# CARD domain-containing protein (Oryzias melastigma): nanobody interface notes

## The target and its site

The target is a CARD domain-containing protein from the fish Oryzias melastigma. CARD domains are small helical bundles that typically work by pairing with other proteins. The stretch used here, which may be one domain of the protein, is:

Target sequence: FSAQNLREIRPKFIENVSDPTLKKLLLKLRQCEVITSNEEEKVRAPELKSERARILFDTVKNKGEKASSILMKSLQEEDEFCFDNLMLGIDQ

The binder is a nanobody of 124 residues. Numbering runs sequentially along each chain, not by an antibody scheme.

Starting binder: QVQLVESGGGLVQAGGSLRLSCAASRRLSDNFVVAWFRQAPGKEREFVAKIKWSDGSTTYGDSVKGRFTISRDKGKNTVYLQMDSLKPEDTAVYYCAALERSYSSDILRSSFYWGQGTQVTVSS

Computed backbone of the complex, before any changes:
């Protein structure tokens, strides 16, 4: 899973991930201890879904490849349609 | 590694039909999704249709819904795009693509494979 793929995925994730999916991702990432409760609060604070998605993605990306893989695995499990579209470069 | 070879393109009159094929060089596993994209001169690449290799579930782009049908034949390792009610706006190079979604030592890996494309030209 290359750094080039993460750069291409980022804008589409921010724009296209649904709010219900974001909530499920936060729950999974807290359960796996990928993010701390402090980080979860920062993700939840903005009013805009796109800002919450941005903060979540960047928080996890900055923690490295394993954390990013857990995020993407969690997305695949919770919203396979969104995951496949992101990976194929499809706007939905 | 997977090689994808598209075929079946050509010239057709508006209202006509074509069937595109995308043959894979090896047996695809259930963790593949196969898609068709198209690109007309001077335009961005557009999603056409995708099919999940495992269960055959499909998704279509808005511009082709109801006119195009994607299908697959696991035995022939081939994906098809049946294009009906063709319009001049469907003129493009059509590309087959495959996404392999796999894991290696708990790290999610994904690989893309692209064909070289097949030209479809719809005359008015």
């Amino acid at each position: 899973f290359s750094a080039q793929n993460l750069r291409e995925i980022r804008p589409k994730f921010i724009e296209n991930v649904s709010d219900p999916t974001l909530k499920k991702l936060l729950l999974k990432l807290r359960q796996c201890e990928v993010i701390t409760s402090n980080e979860e609060e920062k993700v939840r604070a903005p009013e805009l879904k796109s800002e919450r998605a941005r903060i979540l993605f960047d928080t996890v990306k900055n923690k490295g490849e394993k954390a990013s893989s857990i995020l993407m695995k969690s997305l695949q499990e919770e919203d396979e349609f969104c995951f496949d579209n992101l990976m194929l470069g499809i706007d939905q | 590694q997977v090689q994808l070879v598209e075929s079946g393109g050509g010239l057709v009159q508006a209202g006509g039909s074509l069937r595109l094929s995308c043959a894979a060089s090896r047996r695809l596993s259930d963790n593949f999704v196969v898609a068709w994209f198209r690109q007309a001169p001077g335009k961005e690449r557009e999603f056409v249709a995708k099919i999940k290799w495992s269960d055959g579930s499909t998704t279509y782009g808005d511009s082709v819904k109801g006119r195009f049908t994607i299908s697959r034949d696991k035995g022939k390792n081939t994906v098809y795009l049946q294009m009906d009610s063709l319009k001049p706006e469907d003129t493009a190079v059509y590309y087959c693509a495959a996404l392999e979604r796999s894991y290696s030592s708990d790290i999610l890996r994904s690989s893309f494979y692209w064909g070289q494309g097949t030209q479809v030209t719809v005359s008015s």

No laboratory binding data stand behind this page; structures and effects alike are computed.

The site combines two kinds of surface. One is acidic, around the target's Glu80 and Asp84. The other is largely hydrophobic, with Phe81, Phe83, Met87, Leu88 and Ile90. In the starting model, the binder's Lys52 (CDR2) and Arg101 (CDR3) form salt bridges to the acidic part, while Lys50 (CDR2) hydrogen-bonds to Asn85. Thr59 in CDR2, Leu99, Leu108 and Phe112 in CDR3, and the framework residues Phe37 and Phe47 supply most of the packing.

## CDR3 at the acidic patch and Phe1

The first variant combines two CDR3 replacements, Arg101Gly and Arg109Ala. It is much less likely to bind, by the model, and the starting design stays the best so far. Arg101 forms salt bridges with the target's Glu80 and Asp84 and packs against Phe83, whereas Arg109 has no steady contact. The variant cannot be placed with confidence, so its own contacts are unknown. Glycine carries no charge to answer the two acids, which may be part of the reason.

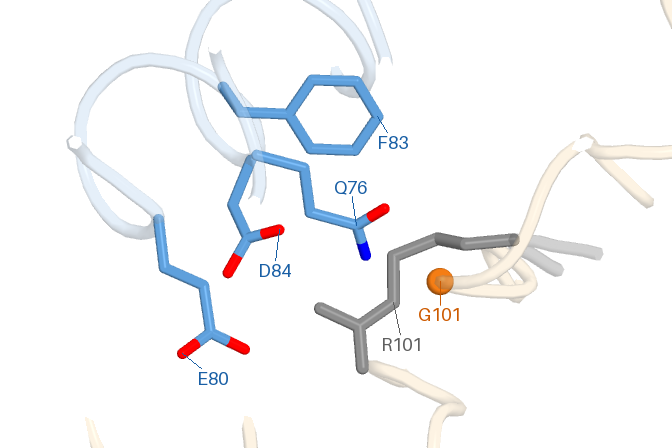
Close-up of Arg101Gly near the target's Gln76, Glu80, Phe83 and Asp84, with the old side chain in gray, the new one in orange and the target's residues in blue. The close-ups each come from a single predicted structure, whose polar contacts are dashed; some don't hold up in repeat predictions, and the text doesn't count them.

Arg101Gly returns in the next variant, now with Ser110Glu. This pair is also computed to be strongly unfavorable and is not kept. Ser110, late in CDR3, makes only slight contact with the target's Phe83 and Met87. Again no reliable placement emerges. The missing positive charge at 101 is a plausible shared cause, but neither pair isolates it.

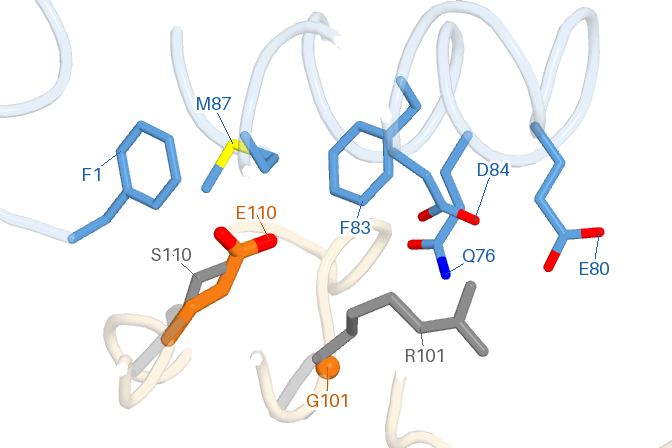
Close-up of Arg101Gly and Ser110Glu, laid onto the earlier design's pose, with the target's Phe1, Gln76, Glu80, Phe83, Asp84 and Met87.

Ser110Pro is tried alone. It is much more likely to bind, by the model, and becomes the best design so far. In place of serine's light touch on Phe83 and Met87, Pro110 packs against the target's Phe1, and Arg101 gains packing on Glu80. Proline is more rigid than serine and may steady the loop, though the contacts alone do not account for so large a gain.

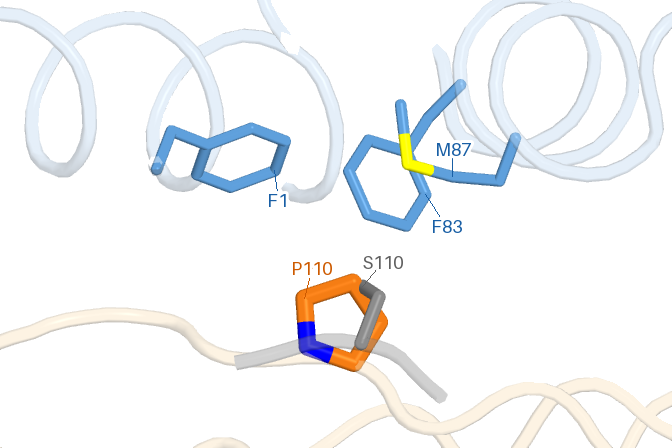
Close-up of Ser110Pro, with the target's Phe1, Phe83 and Met87.

Three CDR3 replacements follow on that design: Arg101Lys, Leu108Gly and Arg109Tyr. Together they are computed to be favorable, and all three are carried forward. Lys101 keeps the salt bridges to Glu80 and Asp84. Gly108 gives up leucine's packing on Phe1, Met72, Lys73 and Phe83, leaving only a slight contact with Phe1. Tyr109, where arginine had no steady contact, packs on the target's Phe1 and Asn5. Elsewhere, the binder's Tyr103 gains a hydrogen bond to Glu80 and Ile107 packs on Lys73. An aromatic side chain suits Phe1, which may help offset the lost leucine, but the three effects are not separated.

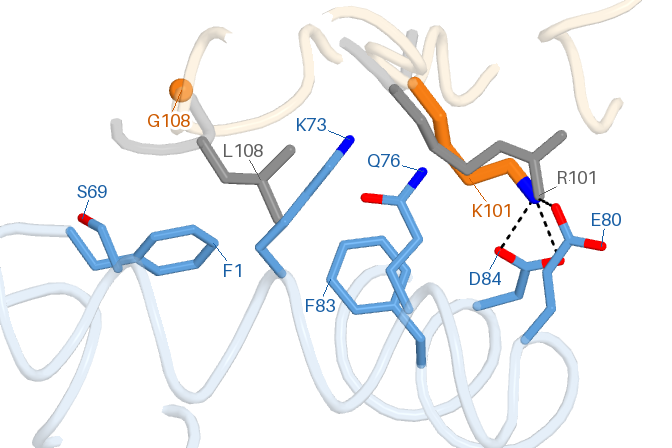
Close-up of Arg101Lys and Leu108Gly, with the target's Phe1, Ser69, Lys73, Gln76, Glu80, Phe83 and Asp84.

## Late CDR3 over Met87

Ile107Leu and Pro110Phe come next, both in CDR3. The pair is much less likely to bind, by the model, and is dropped. Ile107 packs on the target's Ser69 and Lys73; Leu107 has no steady contact here. Phe110 keeps proline's packing on Met87 but exchanges Phe83 for Phe1, and Tyr109 loses Asn5. Phenylalanine is much bulkier than proline and may crowd its neighbors, though the pair does not show which replacement does the harm.

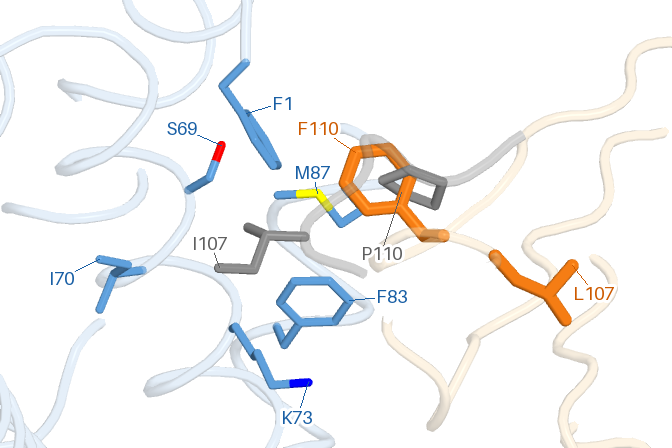
Close-up of Pro110Phe and Ile107Leu, with the target's Phe1, Ser69, Ile70, Lys73, Phe83 and Met87.

Another variant joins Tyr103Leu, Asp106Asn and Phe112Trp. The model rates it strongly unfavorable, so the best design so far is unchanged. Leu103 loses tyrosine's hydrogen bond to Glu80 and only grazes Lys73. Residue 106 has no steady contact before or after. Trp112 still packs on Met87 and adds a hydrogen bond to that residue's backbone, while the binder's Tyr60 loses a backbone hydrogen bond to Gln92. Tryptophan's extra size may disturb the fit, but these contacts do not explain so large a drop.

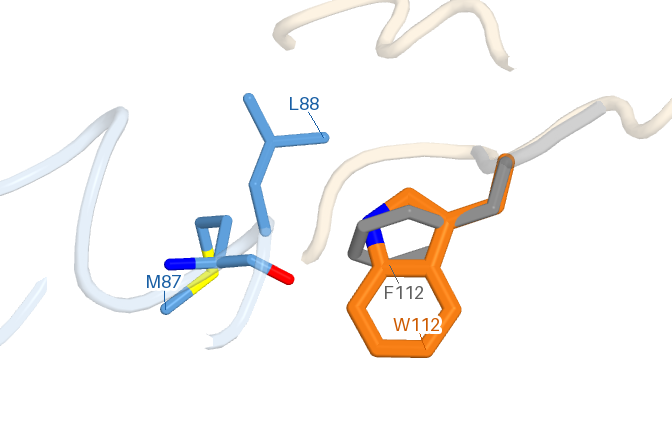
Close-up of Phe112Trp, with the target's Met87 and Leu88.

Thr59Glu in CDR2 is then combined with Ser102Gly and Tyr109Asn in CDR3. This variant is computed to be far less favorable and is not retained. Thr59 packs on the target's Phe81, Ser102 makes a backbone hydrogen bond to Gln76, and Tyr109 packs on Phe1 and Asn5; none of the three new residues has a steady contact. The whole pose shifts, and Tyr103 loses its hydrogen bond to Glu80. Glutamate and asparagine are poorer partners for aromatic rings than the residues they replace, a likely contributor, though no single replacement can be blamed.

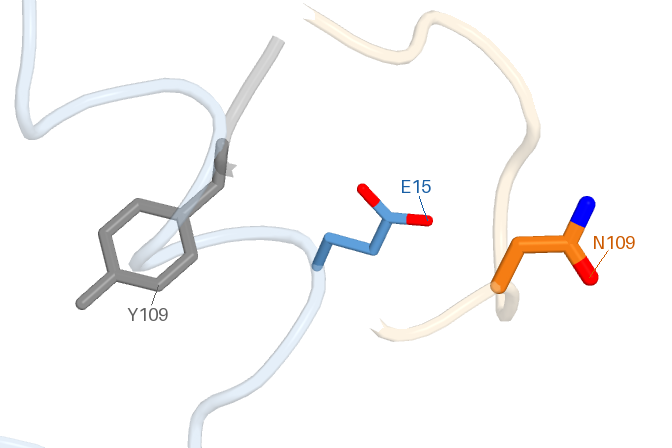
Close-up of Tyr109Asn, with the old binder laid onto the new pose and the target's Glu15 drawn.

The replacements Ile107Thr, Pro110Arg and Phe112Ile are made together. By the model, the result is much less likely to bind, and none is kept. Thr107 leaves Ser69 and Lys73 to pack on Phe1, Arg110 loses Phe83 and Met87, and Ile112 still packs on Met87. The pose moves: Tyr109 gains Met87, but Phe37 and Phe47 both lose Ile90, and Tyr60 loses its backbone hydrogen bond to Gln92. Charged arginine is a poor match for the hydrophobic surface that proline covers, which may contribute.

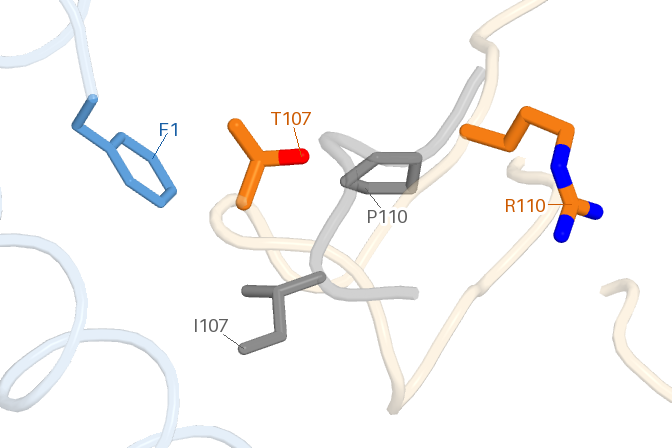
Close-up of Ile107Thr and Pro110Arg, with the old binder laid onto the new pose and the target's Phe1 drawn.

## The base of CDR3 and the Ser69–Lys73 helix

Leu99Tyr is a single replacement at the base of CDR3. It is computed to be strongly unfavorable, and leucine stays. Leu99 packs on the target's Asp84, Met87 and Leu88; with tyrosine, the complex has no trustworthy placement. The larger, more polar side chain probably does not fit where leucine sits.

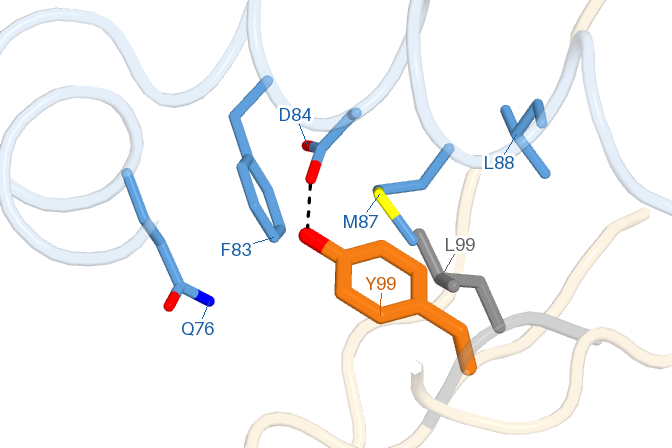
Close-up of Leu99Tyr, with the target's Gln76, Phe83, Asp84, Met87 and Leu88.

Ile107Tyr, Pro110Tyr and Phe112Asn form the next variant. It is less likely to bind, by the model, and the best design so far stands. Tyr107 loses the packing on Ser69 and Lys73. Tyr110 packs on Phe1 and Met87, and Asn112 trades packing on Met87 for a hydrogen bond to its backbone. Backbone hydrogen bonds from Tyr60 to Gln92 and from Ser102 to Gln76 also disappear, as does Tyr109's packing on Asn5. Tyrosine may simply be too large at 107, but the other two changes could matter as much.

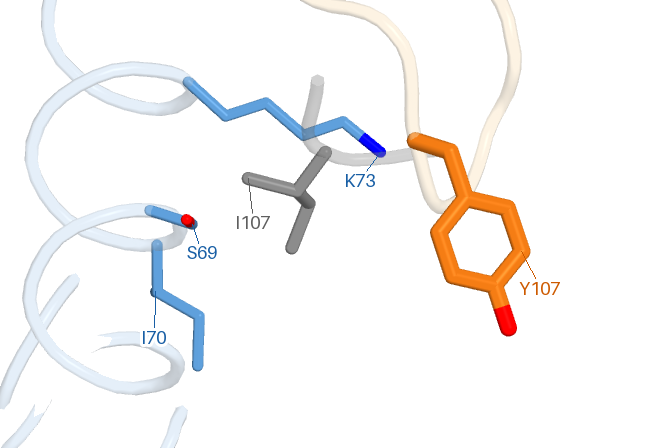
Close-up of Ile107Tyr, with the target's Ser69, Ile70 and Lys73.

Ser102Glu is combined with Ile107Thr and Pro110Arg. The predicted effect is a large loss, and nothing is carried forward. The parent's backbone hydrogen bond from Ser102 to Gln76, Ile107's packing on Ser69 and Lys73, and Pro110's packing on Phe83 and Met87 are all put at risk, but the variant's pose is too uncertain to show what replaces them. Arginine's charge beside hydrophobic residues is again a possible cause, not an isolated one.

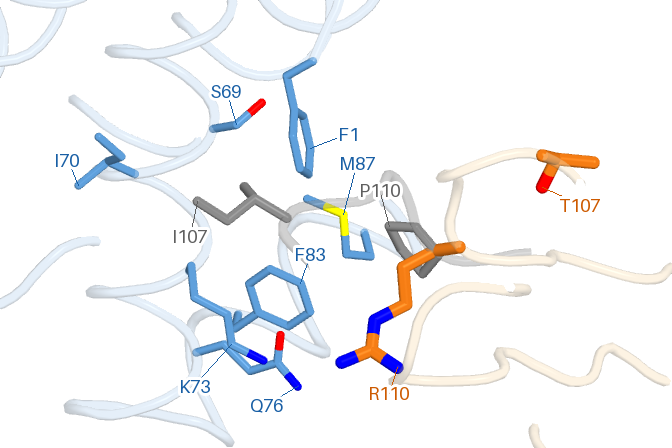
Close-up of Ile107Thr and Pro110Arg, laid onto the earlier design's pose, with the target's Phe1, Ser69, Ile70, Lys73, Gln76, Phe83 and Met87.

Ile107Leu now appears with Phe112Ile. The pair is computed to be favorable and becomes the best design so far, with both replacements kept. Leu107 packs on Ser69 and Lys73 just as isoleucine does, while Ile112 makes only slight contact with Met87 where phenylalanine packs. Both new residues remain hydrophobic, and the smaller one at 112 may relieve crowding. The listed contacts do not otherwise explain the gain.

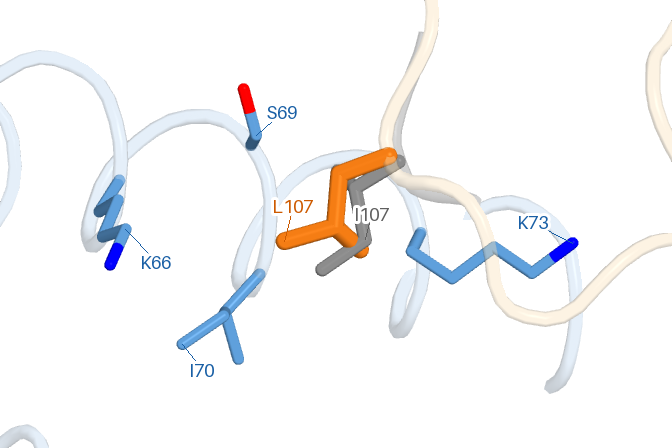
Close-up of Ile107Leu, with the target's Lys66, Ser69, Ile70 and Lys73.

## Charge, backbone contacts and the CDR1 edge

Lys101Phe and Ser102Ile are tried together. They make the design much less likely to bind, by the model, and are set aside. Phe101 packs on the target's Phe1, Lys73, Gln76 and Phe83 but loses both salt bridges, to Glu80 and Asp84. Ile102 loses the backbone hydrogen bonds to Lys73 and Gln76. The pose shifts; Lys50 picks up a salt bridge with Asp84 and Tyr103 packs on Ser69 and Lys73, while Leu99 loses Asp84, Ser104 loses its backbone hydrogen bond to Lys73, and Leu107 loses its packing there. Phenylalanine's lack of charge is a likely contributor.

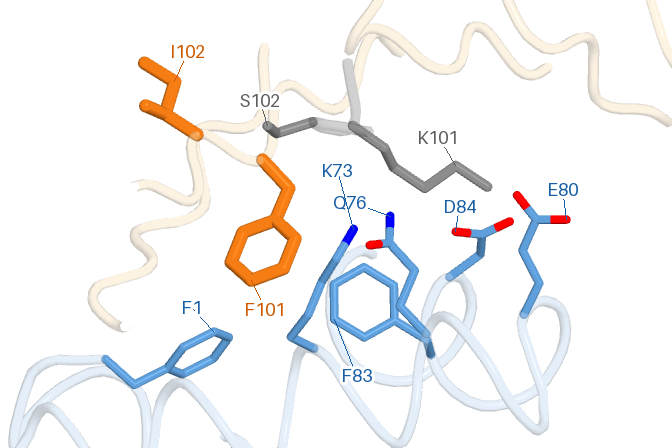
Close-up of Lys101Phe and Ser102Ile, with the target's Phe1, Lys73, Gln76, Glu80, Phe83 and Asp84.

Tyr103Glu is a lone replacement in mid-CDR3. It is computed to be neutral, and tyrosine is retained. In the current design Tyr103 only brushes Lys73; Glu103 makes a backbone hydrogen bond to it, and Leu107 gains packing on Ile70. With so little contact from tyrosine to lose, a small effect is unsurprising.

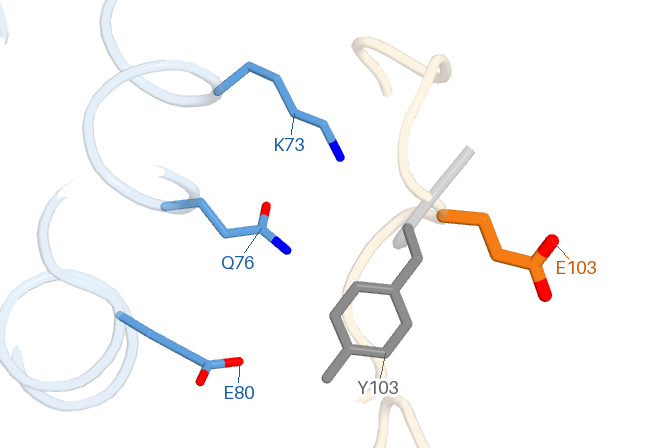
Close-up of Tyr103Glu, with the target's Lys73, Gln76 and Glu80.

The following variant brings Lys101Arg, Ser104Phe and Pro110Tyr. It is computed to be unfavorable and is not adopted. Arg101 keeps the salt bridges to Glu80 and Asp84. Tyr110 packs on Phe1 and Met87 and hydrogen-bonds to Asn5, but Phe104 loses serine's backbone hydrogen bond to Lys73. Ser102's backbone hydrogen bond to Lys73, Leu107's packing on Lys73 and Tyr109's packing on Asn5 go too. The bulk added at 104 and 110 may disturb the loop; charge at 101 is preserved, so its loss cannot be the reason.

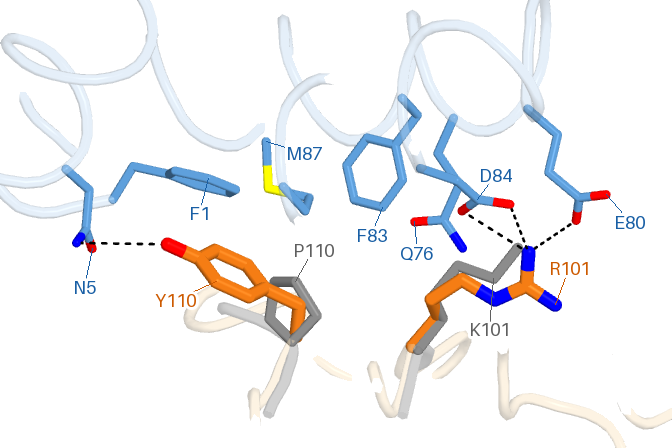
Close-up of Lys101Arg and Pro110Tyr, with the target's Phe1, Asn5, Gln76, Glu80, Phe83, Asp84 and Met87.

Ala35Tyr alters CDR1 alone. The variant is much less likely to bind, by the model, so alanine stays. Ala35 makes only slight contact with the target's Leu88, and the tyrosine version has no dependable pose. Tyrosine is far larger than alanine and probably has no room here.

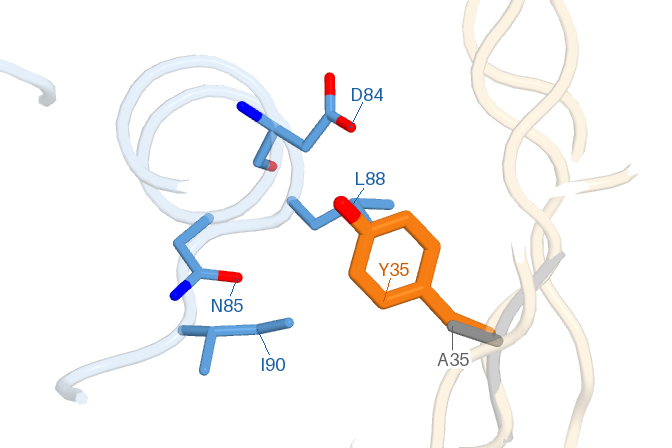
Close-up of Ala35Tyr, laid onto the earlier design's pose, with the target's Asp84, Asn85, Leu88 and Ile90.

The best design overall is the one from the Ile107Leu and Phe112Ile step. It carries Arg101Lys, Ile107Leu, Leu108Gly, Arg109Tyr, Ser110Pro and Phe112Ile, and is predicted to be much more likely to bind than the starting design.

Final binder: QVQLVESGGGLVQAGGSLRLSCAASRRLSDNFVVAWFRQAPGKEREFVAKIKWSDGSTTYGDSVKGRFTISRDKGKNTVYLQMDSLKPEDTAVYYCAALEKSYSSDLGYPSIYWGQGTQVTVSS

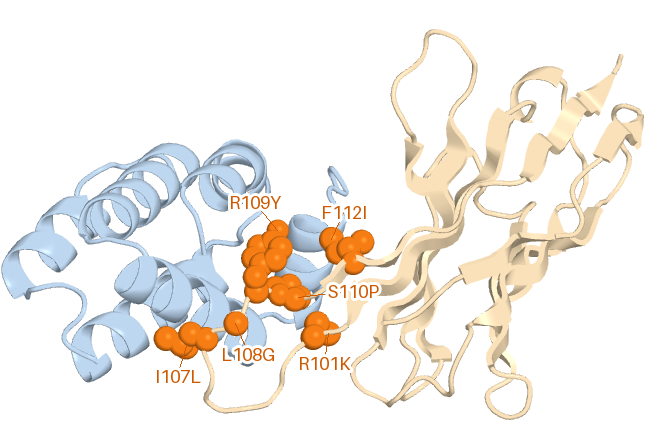
The whole final complex, with the target in pale blue, the binder in pale orange and the side chains that differ from the start shown as orange spheres.

## What this target wants from a binder

The predictions favor a positive side chain at binder position 101, facing the target's Glu80 and Asp84. Both lysine and arginine make those salt bridges; glycine and phenylalanine appear only in losing combinations. Lys52 also pairs with Glu80 but is never varied.

Around Met87 and Leu88, compact hydrophobic residues look best. Leu99 and Ala35 have the clearest support, since tyrosine at either position is predicted to be harmful on its own. Proline at 110 is likewise supported by a single replacement, and every variant that replaces it, with phenylalanine, tyrosine or arginine, ranks lower, always alongside other changes.

At 107, leucine or isoleucine can pack on Ser69 and Lys73, while threonine and tyrosine occur only in losing groups. Isoleucine at 112 works with Leu107 but also appears in a losing group, so its value depends on context or remains unproven. Tyrosine at 109 offers an aromatic partner for Phe1, though its benefit is never isolated.

Ser102 and Ser104 contribute through their backbones, so changes there are best made cautiously; their separate effects are unknown. Position 103 looks more tolerant, at least of glutamate. Overall, the predictions advise against giving up the positive charge at 101, placing charge at 110, or adding bulk at 35 and 99.